Student: The target is a bacterial HMA domain-containing protein: MTTVTYSIPNISCNHCVHTITMELTDMAGVSSVEADMEGKQATISFEPPATETGIKELLTEINYPVAG
The starting nanobody is: QVQLVESGGGLVQAGDSLRLSCAASGRTDSLSAMAWFRQAPGKEREFVAAIRLMSGITYYADSVRGRFTISKDNAKNTVNLRMNSLKSEDTAIYYCAAADRRTTTRARDEEKYNYWGQGTQVTVSS

Backbone model:
Amino acid sequence: MTTVTYSIPNISCNHCVHTITMELTDMAGVSSVEADMEGKQATISFEPPATETGIKELLTEINYPVAG
Amino acid sequence: QVQLVESGGGLVQAGDSLRLSCAASGRTDSLSAMAWFRQAPGKEREFVAAIRLMSGITYYADSVRGRFTISKDNAKNTVNLRMNSLKSEDTAIYYCAAADRRTTTRARDEEKYNYWGQGTQVTVSS
Repeated sequence: MTTVTYSIPNISCNHCVHTITMELTDMAGVSSVEADMEGKQATISFEPPATETGIKELLTEINYPVAG
Repeated sequence: QVQLVESGGGLVQAGDSLRLSCAASGRTDSLSAMAWFRQAPGKEREFVAAIRLMSGITYYADSVRGRFTISKDNAKNTVNLRMNSLKSEDTAIYYCAAADRRTTTRARDEEKYNYWGQGTQVTVSS
């Protein structure tokens, strides 16, 4: 089980949080997603087959790229 | 197993509209996205539009943006492609494609999609 926290500057509302949560939870291997509108970040717990690269790719694809 | 059936193709005049439909059946619970691709004679198959089934986020090729609209029908995993202001360049076989939730490739990439329909012909005459 790996846990990461990403800064996601495009988070601006509860709809953004809901979208990120739905899409990441649908990815195989992701066990929890906690997105924070105020902090503009998301904390994700995952294990194989999910990967950090795959998570970042998905976030970019749905227009919520990770900063930096 | 997922089966995809396209409908709505045909012969139309430039400037006309058409609506394509794609019905998914079988184990549709695992689908994460559906898309339309097209292949014109003598050309490689190209991306047209996609929709993420959970969030509703849509993607379009630049050549169709503003003219085509992809949407989903929540009733039965059906996606539609409304094609307005059709041009002769839109003449192609249009393929419906679908992807399992386990795929991580980009929505525009053919490699994301592991289920494909047989295609429906759209012909736009000038």

Tutor: All structures and binding changes here are computed, and none is confirmed by measurement.

Student: Numbering sequentially along each chain, are R52L and S55G together predicted to weaken binding?

Tutor: Yes, plainly. In the nanobody's CDR2, Arg52 forms a salt bridge with target Glu23, and Ser55 hydrogen-bonds to the same residue. The variant has no reliable pose, perhaps because neither new side chain can satisfy that carboxylate.

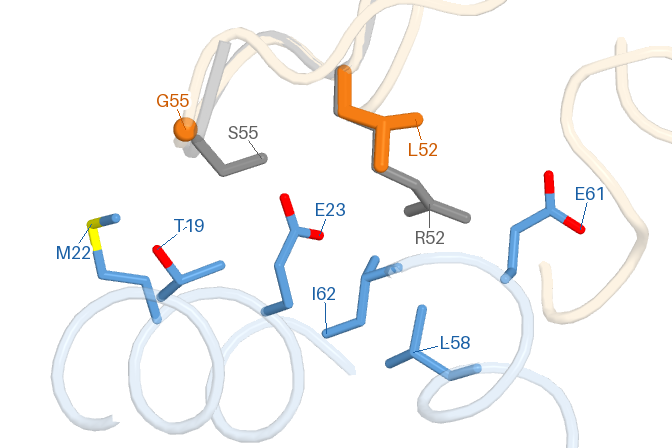
R52L and S55G overlaid on the parent's pose near target Glu23 and Ile62, with old side chains gray, new ones orange and target residues blue. Only one of the repeated predictions is pictured each time, with dashes for its possible hydrogen bonds; the text goes by what most predictions agree on, which may be fewer bonds.

Student: What consequence do Y59M and T105W have?

Tutor: Predicted binding becomes much stronger, and this becomes the parent sequence. In CDR3, Thr105 has no steady contact, whereas Trp105 lies against target Leu58 and Glu61. Met59 only grazes Glu61, giving up Tyr59's hydrogen bond to its backbone. Binder Arg101 gains a backbone hydrogen bond with target Ala28, while Arg52 leaves target Ile62. Burying the indole may help, but the two substitutions share the credit.

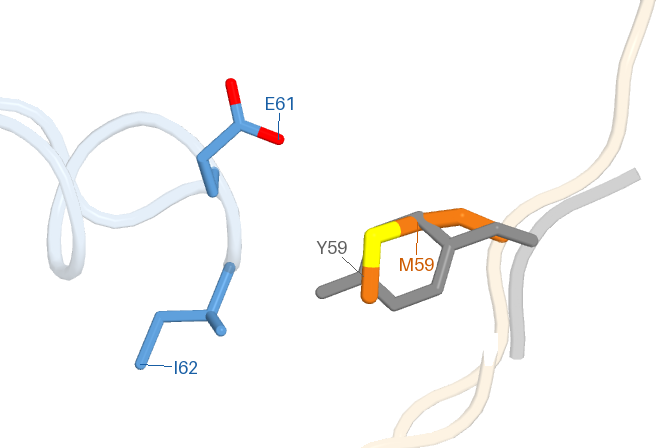
Y59M beside target Glu61 and Ile62.

Student: What's T104K likely to do to binding?

Tutor: Likely diminish it. Thr104 in CDR3 rests on target Gly54, and lysine also reaches Thr53. Arg52 regains target Ile62, but Arg101 loses its backbone bond to Ala28, so the longer side chain may shift the loop.

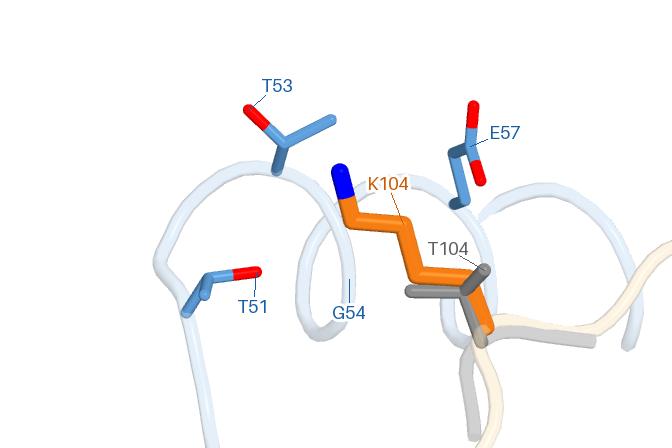
T104K near target Thr53, Gly54 and Glu57.

Student: And W105Y: tighter, looser or the same?

Tutor: Much looser, by prediction. Trp105 covers target Leu58 and Glu61, while the tyrosine variant cannot be placed with confidence. A smaller ring with a polar hydroxyl probably covers this helical patch less well.

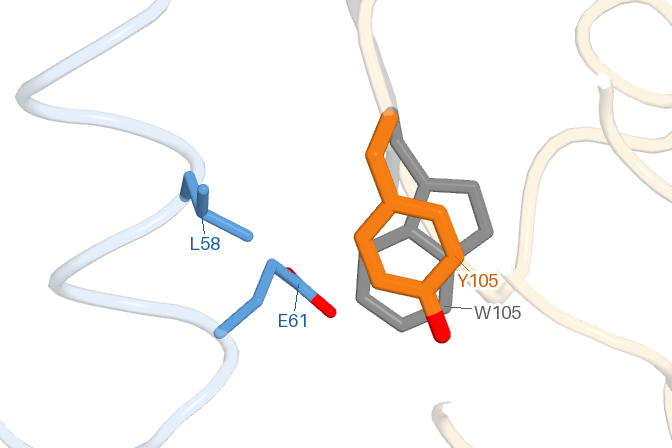
W105Y beside target Leu58 and Glu61.

Student: Do R101W and R102L compromise recognition?

Tutor: Yes, severely in the model. In CDR3, Arg101 makes a salt bridge with target Asp26 and a backbone bond with Ala28, which Arg102 also touches. No dependable pose emerges. Losing positive charge beside an aspartate could be responsible, though the two effects cannot be separated.

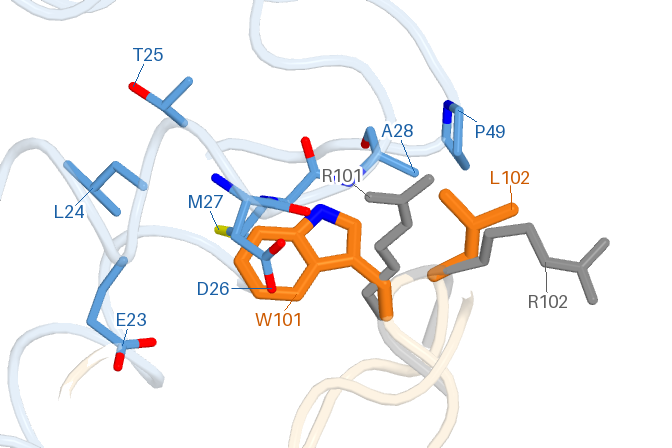
R101W and R102L overlaid on the parent's pose near target Asp26, Ala28 and Pro49.

Student: Briefly, what is the expected effect of R102Y with W105I?

Tutor: They are expected to diminish binding greatly. The parent's Arg102 meets target Ala28 and its Trp105 meets Leu58 and Glu61, but the variant's placement is uncertain. Isoleucine is greasy yet much smaller than tryptophan, which fits a need for a broad surface at 105.

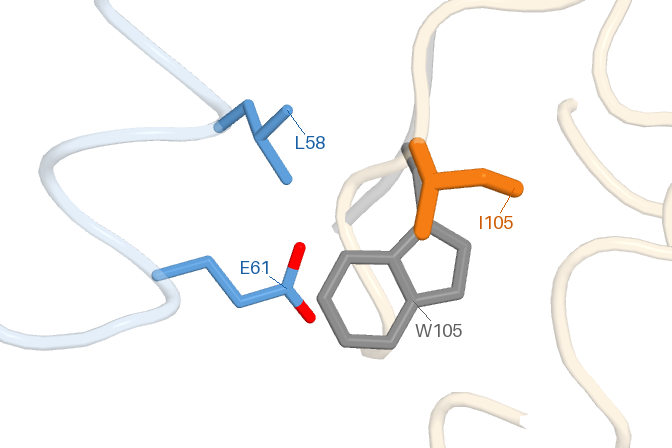
W105I beside target Leu58 and Glu61.

Student: Do I57L and R102L make a weaker binder?

Tutor: Yes, far weaker, as predicted. Ile57 in CDR2 nestles against target Ile62, and Arg102 against Ala28. The variant has no trustworthy pose. Leucine keeps the hydrophobicity at 57 but moves the branch point, and removes a charge at 102; either could matter.

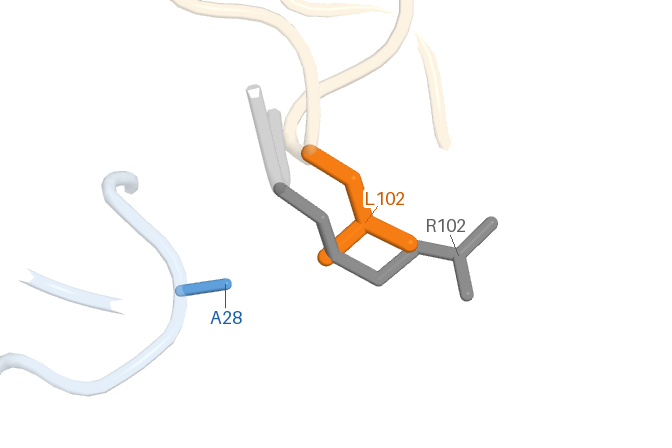
R102L beside target Ala28.

Student: What follows from I57W with R102Y?

Tutor: Modelled binding becomes much weaker. Trp57 keeps target Ile62 and adds Glu61, while Tyr102 still touches Ala28. These contacts do not explain the decline.

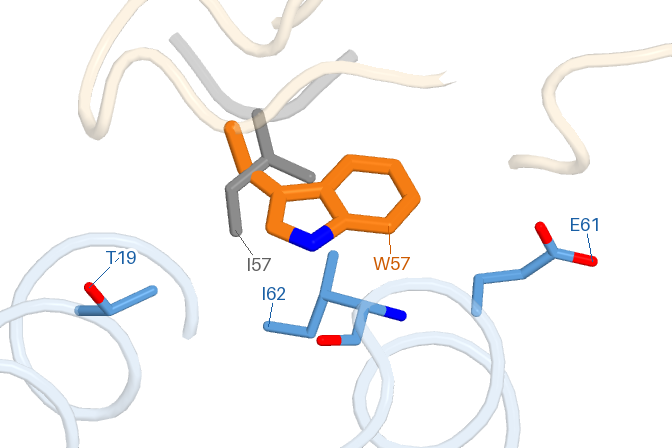
I57W near target Thr19, Glu61 and Ile62.

Student: What are R52Y and M59D likely to do?

Tutor: Likely diminish binding sharply. Tyrosine cannot reproduce Arg52's salt bridge to target Glu23, and aspartate puts a negative charge where Met59 brushes target Glu61. Both seem ill suited to an acidic surface, though no convincing pose is available to check.

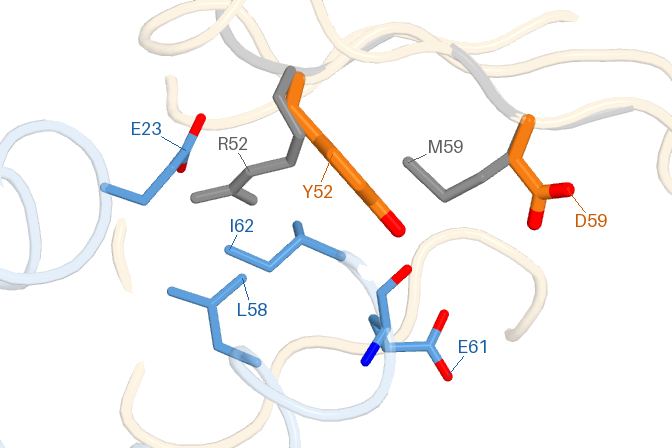
R52Y and M59D overlaid on the parent's pose near target Glu23, Leu58, Glu61 and Ile62.

Student: What is the verdict on M59N with T104Y?

Tutor: Much looser predicted binding. Met59 hardly meets target Glu61, while Thr104 sits against Gly54. The variant's position is unresolved. Like lysine, tyrosine may be too large at 104, but Asn59 could also contribute.

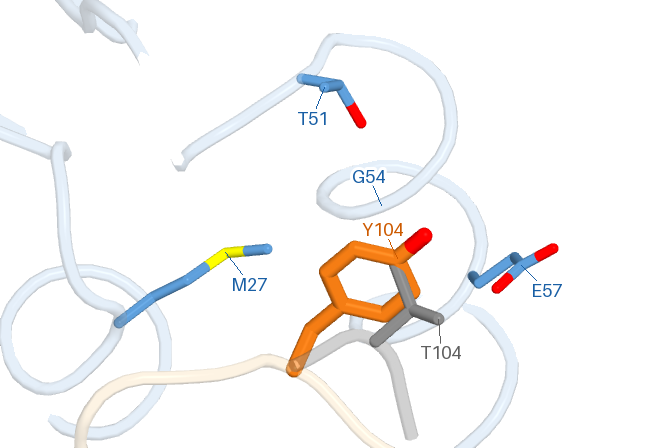
T104Y near target Met27, Gly54 and Glu57.

Student: Does R52K compromise recognition?

Tutor: Yes, the predicted loss is large. Arg52 both leans on target Glu23 and pairs with its charge, and lysine yields no reliable pose. Positive charge alone seems insufficient; arginine's longer reach and flat, multiply hydrogen-bonding guanidinium probably matter.

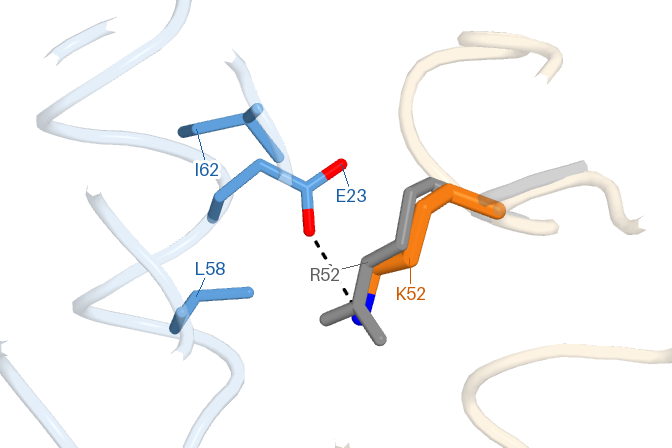
R52K near target Glu23, Leu58 and Ile62.

Student: What should I expect from M54I?

Tutor: It is expected to plainly enhance binding, and it joins the parent sequence. Met54 in CDR2 contacts target Met22 and Asp26; isoleucine keeps both and adds Glu23, although binder Ser55 loses its backbone hydrogen bond to Glu23. The stiffer, branched side chain may fit this helix more snugly.

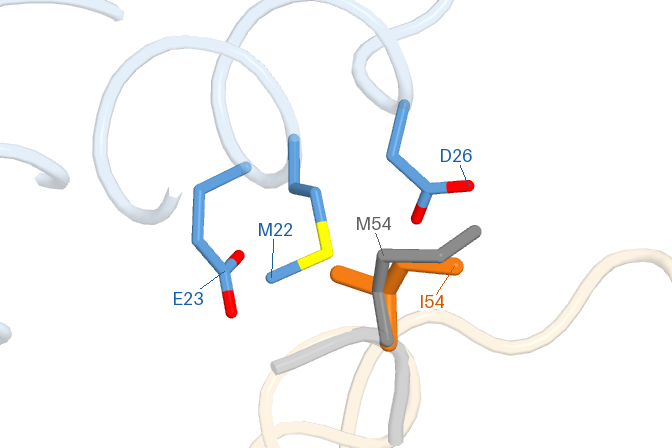
M54I beside target Met22, Glu23 and Asp26.

Student: Do D100S and R102Y weaken binding?

Tutor: No, predicted binding is plainly stronger, and both are carried forward. Neither Asp100 nor Ser100 in CDR3 steadily touches the target. Arg102 now contacts target Ala28 and Pro49, while tyrosine keeps only Ala28, so contacts do not account for the gain. Removing an aspartate near an acidic target might help. R102Y also appears in two unfavorable rounds, so its own contribution is unclear.

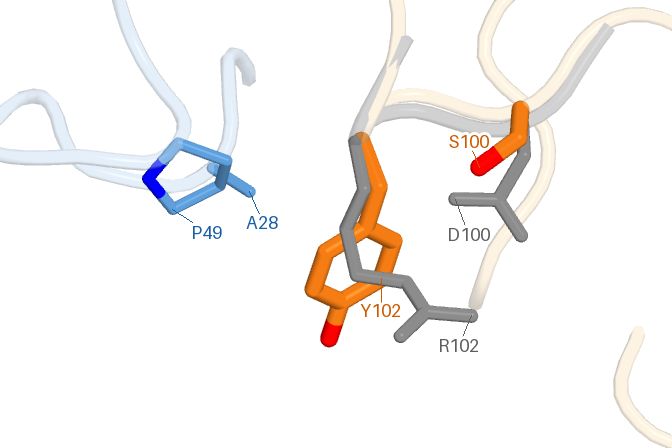
R102Y and D100S, with target Ala28 and Pro49.

Student: What consequence do T104M and W105Y have?

Tutor: Computed binding becomes far weaker. Thr104 skims target Gly54 and Glu57, whereas methionine has no steady partner. Tyr105 lies on target Met27 and Gly54 instead of tryptophan's Leu58 and Glu61. Binder Met59 gains contact with Glu61, and Arg101 a salt bridge with Asp26, but these apparently cannot make up for vacating the tryptophan's patch.

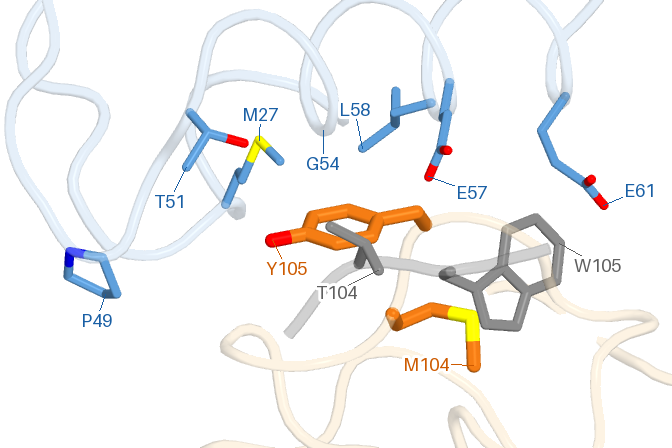
W105Y and T104M near target Met27, Gly54, Leu58 and Glu61.

Student: What are R52A and I54K likely to do?

Tutor: Likely diminish binding greatly. Arg52 now spans target Glu23, Leu58 and Ile62, and Ile54 covers Met22, Glu23 and Asp26. The variant cannot be confidently placed. Alanine removes the salt bridge and most of the bulk, and a lysine at 54 seems unable to compensate.

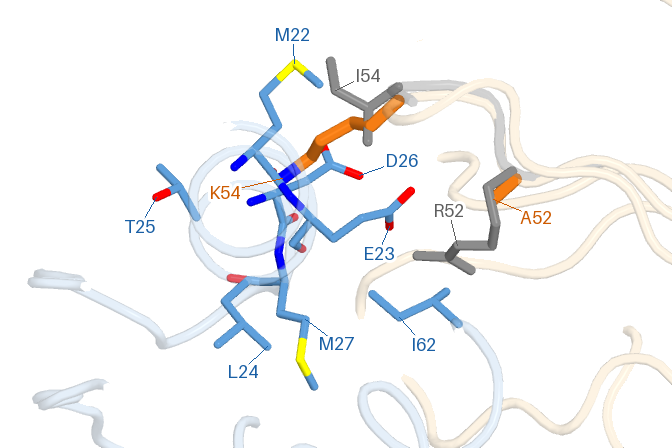
R52A and I54K overlaid on the parent's pose near target Met22, Glu23, Asp26 and Ile62.

Student: And L31Q with S55E: tighter, looser or the same?

Tutor: Far looser, by prediction. Leu31 in CDR1 only brushes target Asp26, while Ser55 hydrogen-bonds to Glu23. No dependable pose results. A glutamate at 55 would probably repel Glu23, although Gln31's part is unknown.

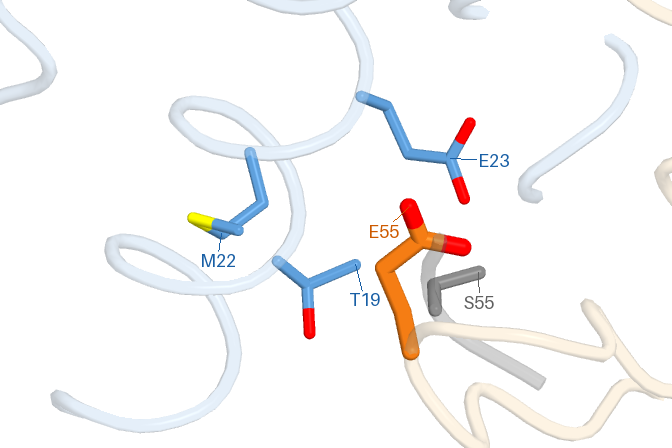
S55E near target Thr19, Met22 and Glu23.

Student: Which design is best overall?

Tutor: The one carrying M54I, Y59M, D100S, R102Y and T105W, with a confidently modelled interface and far stronger predicted binding than the start: QVQLVESGGGLVQAGDSLRLSCAASGRTDSLSAMAWFRQAPGKEREFVAAIRLISGITMYADSVRGRFTISKDNAKNTVNLRMNSLKSEDTAIYYCAAASRYTTWRARDEEKYNYWGQGTQVTVSS

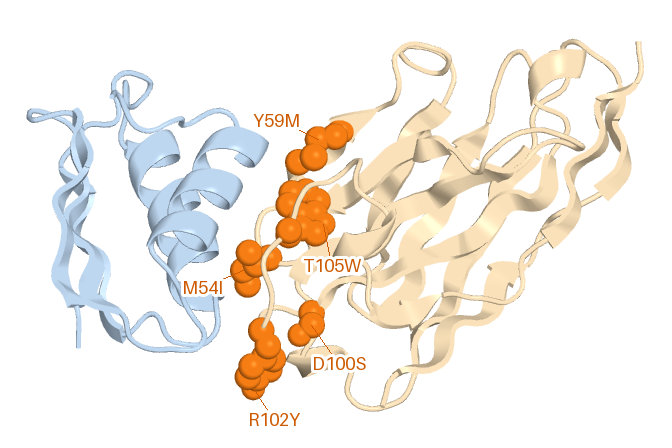
The final complex, with the target pale blue, the nanobody pale orange and side chains that differ from the start as orange spheres.

Student: What does this target want from a binder?

Tutor: The predictions favor arginines and hydrogen-bond donors for its acidic residues, with well-fitted hydrophobic groups between them. In CDR2, that means Arg52 and a small polar Ser55 at target Glu23, Ile54 against Met22, Glu23 and Asp26, and Ile57 on Ile62. In CDR3, Trp105 covers target Leu58 and Glu61, Arg106 pairs with Glu57, and Ala107's backbone bonds to Glu61. Arg101 holds target Asp26 and Ala28, with Tyr102 also on Ala28.

Single substitutions give the clearest guidance: keep arginine over lysine at 52, tryptophan over tyrosine at 105, isoleucine over methionine at 54 and threonine over lysine at 104. Paired substitutions argue more tentatively against other large residues at 104 and against new negative charges at 55 or 59.